Student: The target is a YdhG-like domain-containing protein from Rhodobacterales, and the site is a patch of strands and neighbouring loops.

Its sequence is: MAEDPDSYIADQPVAQARALRRLRNFLADRIAHAGVAVEEAMSYGMPGFRVLSGPGRGKMLLGYAGWQAHLAIYPHSGSVLAQMHAETRGMSQTNSALHVAIGDLPPEAVVDRMIQLRLQEIGRPPAP

The starting design, an 82-residue minibinder, is: MTVLKLLKKIKALLEEQRENFKEDKETVRIASMLISMASKAIKGGGKGIEELIKEVEKYVDDDNSDIAVDIIVNKYKDYLKQ

In silico complex, binder last:
């Protein structure tokens, strides 16, 4: 079992590993833009970003994974993506996962909205 | 990985979901039913995994859908491609 995000990514096939490094950096950037202090952590055997301080401390903000046919981004909620159908029109998804083609990144605006909705769900006021 | 190792990973994911959502009666009920199916498949040497996955898939778009359901479906798909 992978013990941290670096080990998880290193264990993936080459194409997924390269794509996951890009996705990890992208998600970290959008979380920093939102002004949320996080630490990287493993949950459900996959990497993600856990709220480090303030309201929602200890809860996963976002997770991500590599699969054979796609990458996935997880808001750790069955309710966040359900509120975003206009923003995610035409994208492969479930109620708990946004799917991204290997080698692609999602739009910044989609990830920013996902972060906003997850923060609201865990009791955190929107950033000023 | 073998089918038995996969089933044990699936069961562990469902147990984590049940604990994480223990205040949600419906989530607990669904997870417990799926855990029972996984346990039976393990006892049967892997027989029944396809039936288990079919049942898990009913919840991937459910309002009570959780991250564990999506992970399980994708782990099974990846297993079939190896």
């Amino acid at each position: 079992m992978a013990e941290d995000p670096d080990s998880y990514i290193a264990d993936q096939p080459v194409a997924q590993a390269r794509a996951l490094r890009r996705l990890r950096n992208f998600l970290a950037d959008r979380i920093a833009h939102a002004g949320v202090a996080v630490e990287e952590a493993m949950s459900y055997g996959m990497p993600g970003f856990r709220v480090l301080s303030g309201p929602g401390r200890g809860k996963m903000l976002l997770g991500y994974a590599g699969w054979q046919a796609h990458l996935a981004i997880y808001p750790h909620s069955g309710s966040v993506l359900a509120q975003m159908h206009a923003e995610t029109r035409g994208m492969s998804q479930t109620n708990s996962a946004l799917h991204v083609a290997i080698g692609d990144l999602p739009p910044e605006a989609v990830v920013d909205r996902m972060i906003q909705l997850r923060l609201q769900e865990i009791g955190r006021p929107p950033a000023p | 990985m073998t089918v038995l190792k996969l089933l044990k990973k699936i069961k562990a994911l469902l147990e984590e979901q049940r604990e994480n959502f223990k205040e949600d009666k419906e989530t607990v009920r669904i997870a417990s039913m799926l855990i029972s199916m996984a346990s039976k498949a393990i006892k049967g040497g892997g027989k029944g995994i396809e039936e288990l996955i079919k049942e898990v898939e009913k919840y991937v778009d459910d309002d009570n859908s959780d991250i564990a359901v999506d992970i399980i479906v994708n782990k099974y798909k990846d297993y079939l491609k190896q």

How do they meet?

Tutor: All structures and outcomes here are computed, not measured. The target's strands present Ser43, Met46, Trp67, His70 and Tyr74, while its loops supply Tyr44, Gln68, His76 to Ser79, and Thr94 to Ala97. The binder's first helix meets target Tyr44 through Leu13, Glu16 and Asn20. Its fourth helix lays Ile67, Asp70 and Ile71 across the aromatic patch, and the preceding loop reaches target Thr94 and Asn95.

Student: Take that design as the incumbent, the best so far, on which each mutant is built. Does the binder attach better after D70N?

Tutor: No, it is predicted to attach far less well. Binder Asp70 hydrogen-bonds to target Tyr74 and rests against that ring and Ala97. Asparagine is similar in size but neutral, and the mutant has no reliable placement on the target. The carboxylate probably matters, though its replacement's contacts cannot be read.

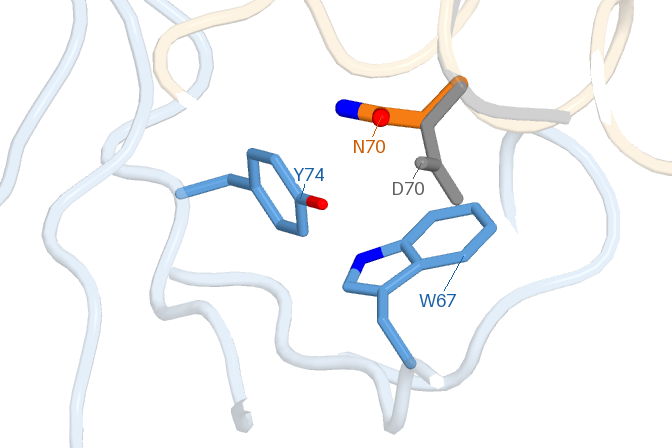
D70N near target Trp67 and Tyr74, with the old binder laid onto the new pose, the old side chain gray, the new one orange and target residues blue. In every panel, a dashed line is a polar contact in that particular model; the text goes by what most predictions agree on, which may be fewer bonds.

Student: Does the K9Q mutant bind more tightly or more loosely than the incumbent?

Tutor: More tightly, by prediction, so it becomes the incumbent. The substitution removes a positive charge from the binder's first helix. Neither lysine nor glutamine holds a steady target contact in this comparison, so the contacts leave the gain unexplained.

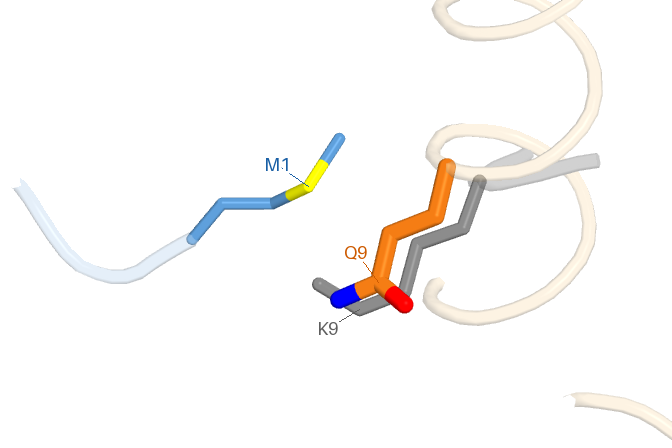
K9Q, with target Met1.

Student: How does I71V compare with the incumbent?

Tutor: It is expected to outperform it, and is carried forward. Binder Ile71 lies against target Tyr44, Met46, Trp67 and Tyr74. Valine, a carbon smaller, keeps all but Tyr44, while binder Val60 leaves target Thr94. Perhaps the smaller hydrophobic side chain lets the fourth helix settle more comfortably.

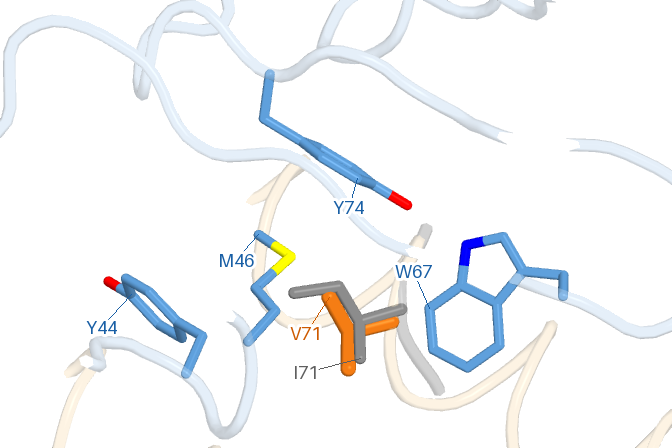
I71V among target Tyr44, Met46, Trp67 and Tyr74.

Student: If I order the L13R mutant, should I expect better or worse binding?

Tutor: Far worse; predicted binding drops sharply. Binder Leu13 leans on target Tyr44. Arginine still does, and adds a hydrogen bond to its backbone, but the binder shifts. Binder Gln9 loses a contact it now has with target Met1, and the incumbent's hydrogen bonds from Glu16 to target Ser43 and Asp70 to target Thr94 break. Accommodating the long, charged side chain seems to cost more than it brings.

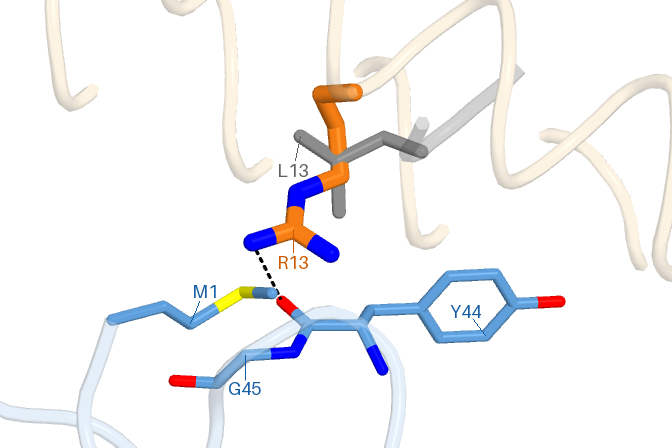
L13R beside target Met1, Tyr44 and Gly45.

Student: Does E16R make the binder attach better?

Tutor: No, modelled attachment is much weaker. Binder Glu16, on the first helix, hydrogen-bonds to target Ser43 and the backbone of Tyr44. Arginine merely rests on Tyr44, and binder Gln17 loses its hydrogen bond to that residue. New contacts from binder Val60 to target Thr94 and Asn95 do not compensate. This spot probably needs a hydrogen-bond acceptor, which arginine's side chain is not.

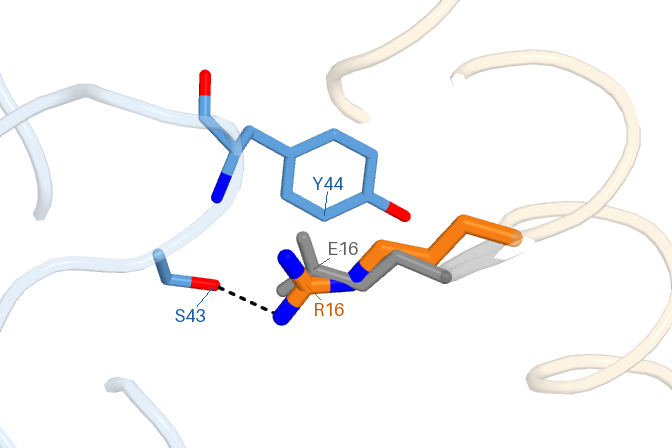
E16R beside target Ser43 and Tyr44.

Student: Is binding tighter or looser with K81L?

Tutor: Neither; it is predicted to be about the same, so the incumbent stays. Binder Lys81, at the end of the fourth helix, touches target Gln68, and leucine does likewise. The positive charge appears dispensable.

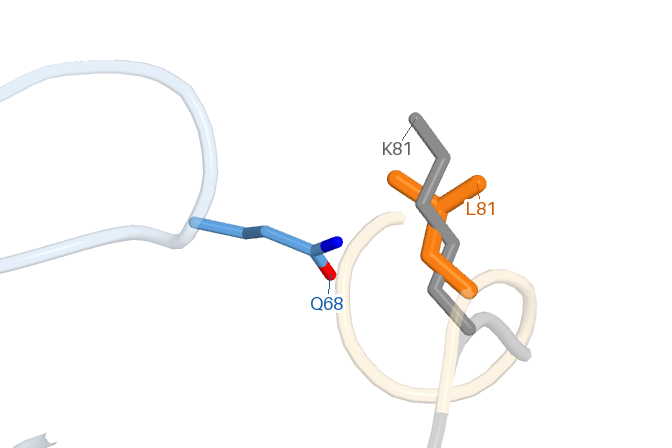
K81L beside target Gln68.

Student: How do you rate D63N against the incumbent?

Tutor: It probably matches it, going by the prediction, and is not kept. Asp63, in the binder's loop, only grazes target Gly78 and Ser79, and asparagine makes no lasting contact. There seems to be little to lose here.

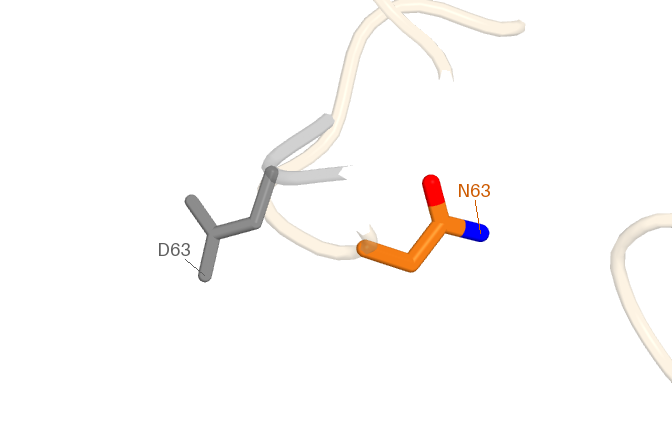
D63N, with no target residue close enough to be drawn.

Student: Would D70Y bind better or worse?

Tutor: Much worse, as computed. In the incumbent, Asp70 hydrogen-bonds to target Tyr74 and Thr94. The bulky tyrosine instead lies against target Trp67 and bonds to target His70, while binder Val71 loses target Tyr74. Together with D70N, this suggests that the position needs a compact, negatively charged group.

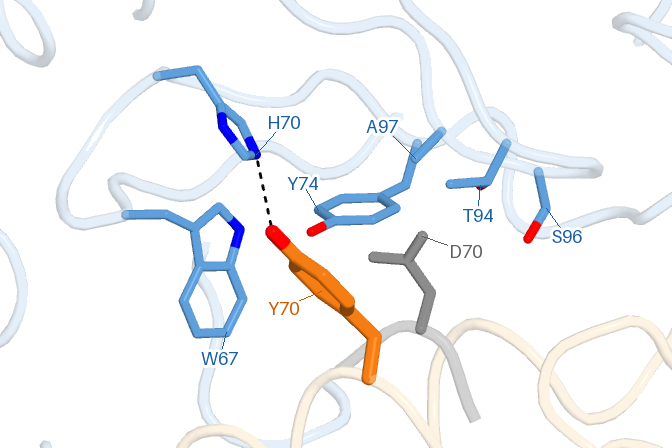
D70Y among target Trp67, His70, Tyr74 and Thr94.

Student: After D63V, does the binder attach better than before?

Tutor: Yes, it is predicted to attach better, and this mutant becomes the incumbent. Where aspartate only brushes the target, binder Val63 sits against target Gly78, and binder Asp61 gains a hydrogen bond to target Asn95. Since neutral asparagine brings no gain, closer seating of the loop is a likelier reason than charge removal alone.

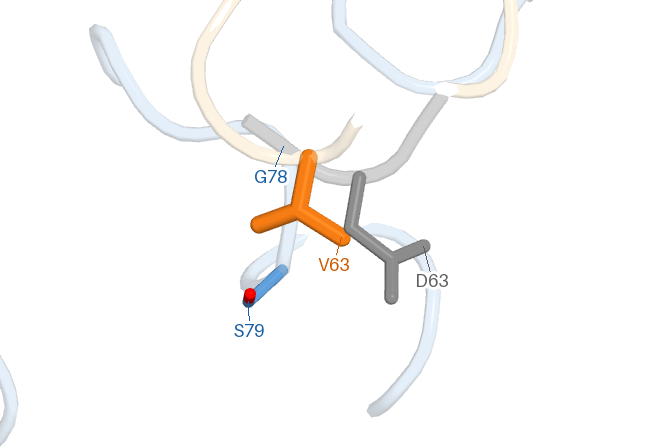
D63V beside target Gly78 and Ser79.

Student: Does L13I+A68I bind more tightly or more loosely?

Tutor: More tightly in the model, and both substitutions are carried forward. Binder positions 13 and 68, on the first and fourth helices, touch target Tyr44 before and after, and the backbone of binder Val60 gains a hydrogen bond to target Asn95. The branched isoleucines may fit the ring more snugly, but neither can be credited separately.

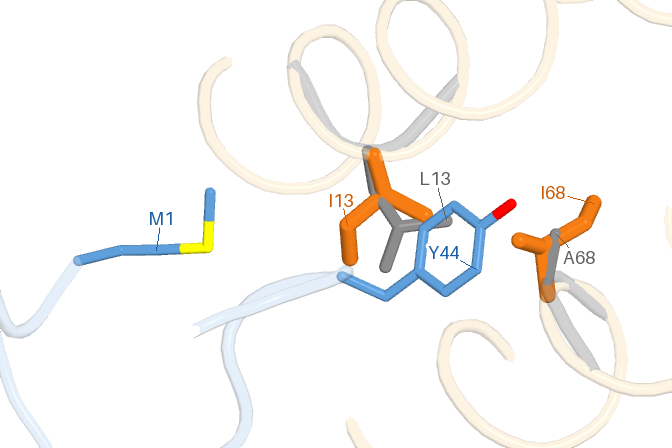
L13I+A68I, with target Met1 and Tyr44.

Student: How does N74V measure up to the incumbent?

Tutor: It is expected to match it, so Asn74 stays. Either side chain on the binder's fourth helix rests on target Trp67. Nearby contacts rearrange: binder Asp70 trades its hydrogen bond to target Tyr74 for one to Ser96, and binder Asp66 leaves target Asn95 to bond with the backbone of Gly78. These changes may cancel out.

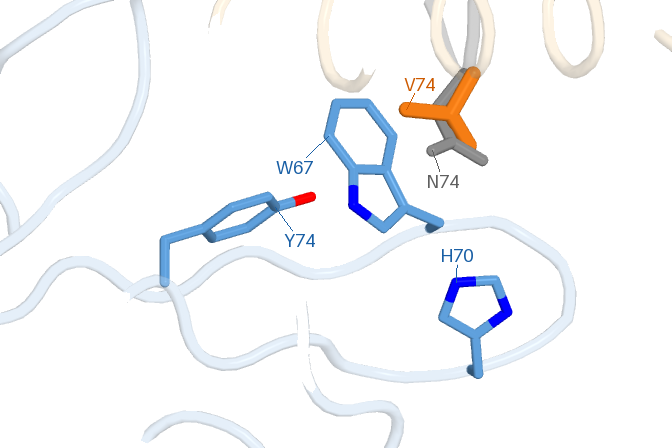
N74V near target Trp67, His70 and Tyr74.

Student: If I order D66S, is binding likely to be better or worse?

Tutor: Neither; predicted binding is about the same. Binder Asp66, early in the fourth helix, lies against target Asn95 and bonds through its backbone to target Ser96. Serine only skims these residues, but the backbone of binder Ile67 picks up a bond to Ser96, which may compensate. The incumbent stands.

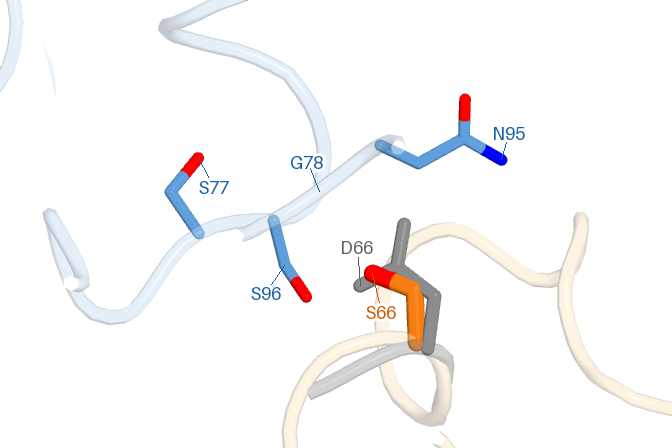
D66S near target Ser77, Gly78, Asn95 and Ser96.

Student: Does the binder attach better with D66A?

Tutor: No, about as before in the model, so it is not adopted. Binder Ala66 gives up the contact with target Asn95 but retains the backbone bond to Ser96. As serine is also tolerated, the aspartate side chain probably contributes little.

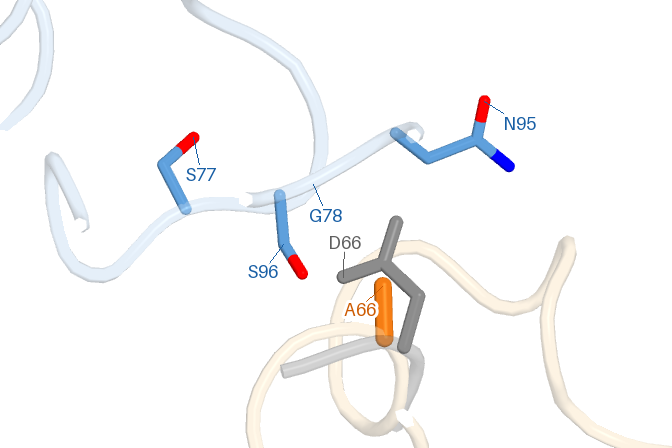
D66A near target Ser77, Gly78, Asn95 and Ser96.

Student: Is V63D+I67T tighter or looser than the incumbent?

Tutor: Neither; it is computed to bind about as well, and neither substitution is kept. Binder Asp63 lacks the backbone hydrogen bond that Val63 now makes to target Gly78, but still touches it and bonds to Ser79. Binder Ile67 spans target Tyr44, Met46, Tyr74 and His76, whereas the smaller, polar threonine reaches only Tyr44. Binder Ile13 gains contact with target Met1. The contacts do not readily explain the tie, and the separate effects are unknown.

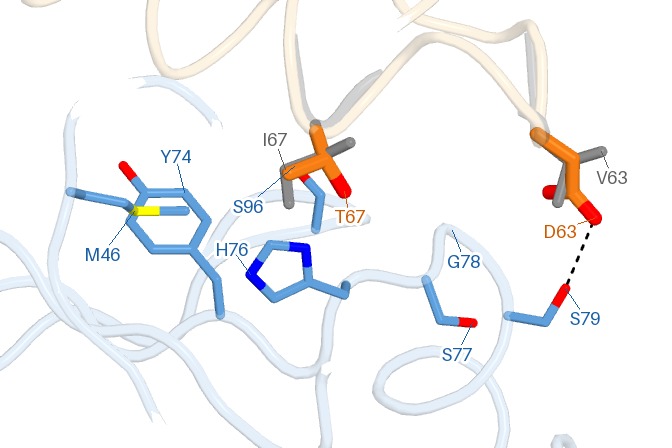
V63D+I67T, with target Met46, Tyr74, His76, Gly78 and Ser79.

Student: How does V63E compare?

Tutor: It is predicted to match the incumbent, which keeps Val63. Glutamate in this binder loop still touches target Gly78, exchanging the backbone bond there for a hydrogen bond to Ser79. Apparently a charged side chain can serve as well as a hydrophobic one if it reaches the target's loop.

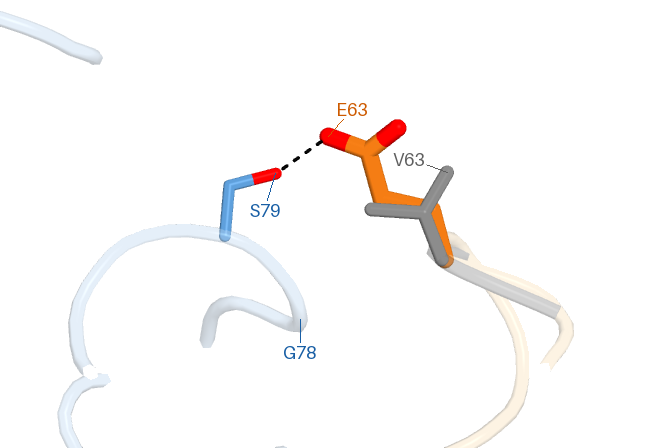
V63E beside target Gly78 and Ser79.

Student: Would an E16L mutant bind better or worse?

Tutor: Worse; modelled binding drops. Binder Leu16 still lies against target Ser43 and Tyr44, but cannot make glutamate's hydrogen bonds, and binder Asp70 also loses its bond to target Thr94. As with arginine, filling the space seems insufficient without an acceptor.

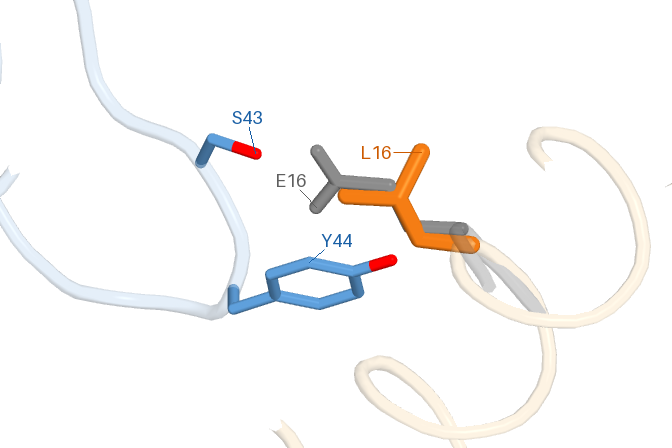
E16L beside target Ser43 and Tyr44.

Student: Does K81S improve attachment?

Tutor: No, it is expected to attach about as before, and Lys81 remains. The short serine scarcely reaches target Gln68, on which lysine rests. With leucine also neutral in effect, this end of the binder's helix appears to carry little of the interface.

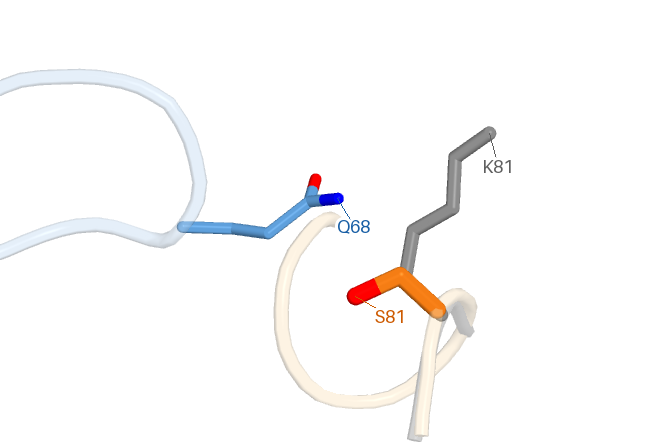
K81S beside target Gln68.

Student: Does D78V hold the target more tightly or more loosely?

Tutor: Neither, by prediction, so the incumbent is unchanged. Binder Asp78, late in the fourth helix, touches target Trp67 and Gln68 and hydrogen-bonds to the latter's backbone. Valine keeps the packing without the bond. Near the interface's edge, where water can compete, that bond may be worth little.

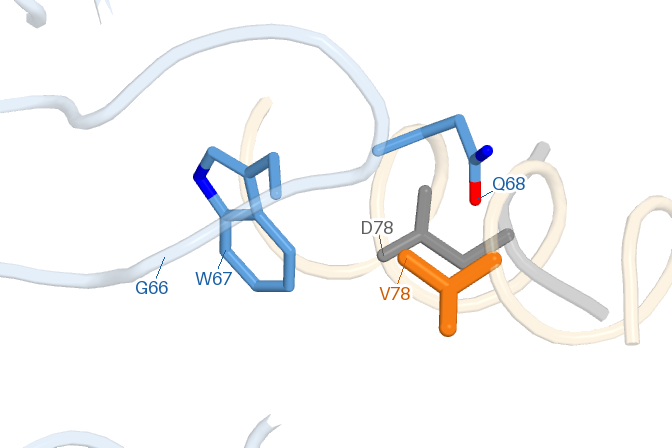
D78V near target Gly66, Trp67 and Gln68.

Student: How does I67W fare against the incumbent?

Tutor: It is predicted to underperform it by a wide margin. Tryptophan at binder position 67 keeps target Tyr44 and His76, reaches Ser77 and bonds through its backbone to Ser96, but loses isoleucine's contacts with Met46 and Tyr74. Binder Val60, Asp61 and Asp66 all lose contacts with target Asn95. The large ring probably fits poorly and displaces the adjoining loop.

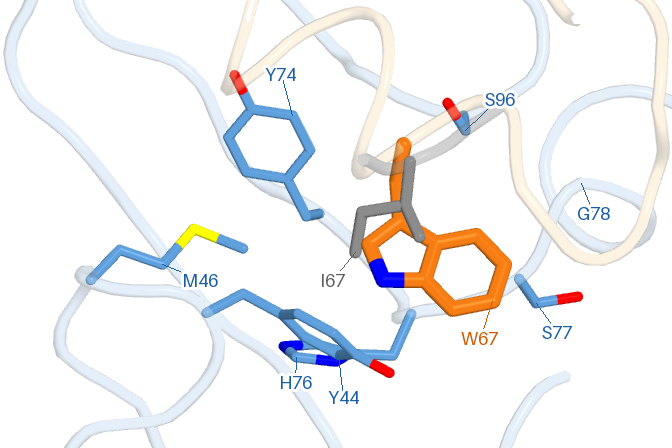
I67W among target Tyr44, Met46, Tyr74, His76, Ser77 and Ser96.

Student: Which design ranks best overall?

Tutor: The one carrying K9Q+L13I+D63V+A68I+I71V. It ranks far above the start, and its interface is predicted with confidence.

Its sequence is: MTVLKLLKQIKAILEEQRENFKEDKETVRIASMLISMASKAIKGGGKGIEELIKEVEKYVDDVNSDIIVDVIVNKYKDYLKQ

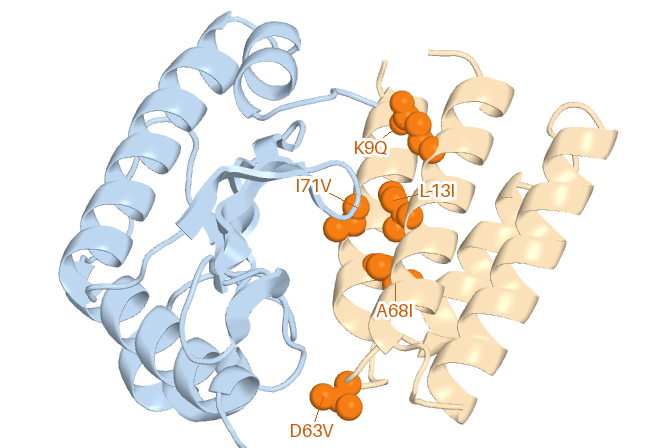
The whole final complex, with the target pale blue, the binder pale orange and side chains that differ from the start as orange spheres.

Student: What does this target want from a binder?

Tutor: The predictions favor moderately sized, branched side chains on its aromatic patch. Binder Ile67 and Val71 together cover target Tyr44, Met46, Trp67, Tyr74 and His76, while binder Ile13 and Ile68, favored as a pair, meet target Tyr44. They also favor well-placed carboxylates: binder Glu16 for target Ser43 and the Tyr44 backbone, and binder Asp70 for target Tyr74 and Thr94. The binder's loop does best lying close to target Asn95 and Gly78, with valine or glutamate at position 63. Glutamine is preferred to lysine at binder position 9, for unclear reasons, while positions 66, 74, 78 and 81 tolerate the substitutions tried.

In the binder, the predictions argue against arginine at 13, tryptophan at 67, and giving up the carboxylate at 16 or 70, even for something as similar as asparagine at 70.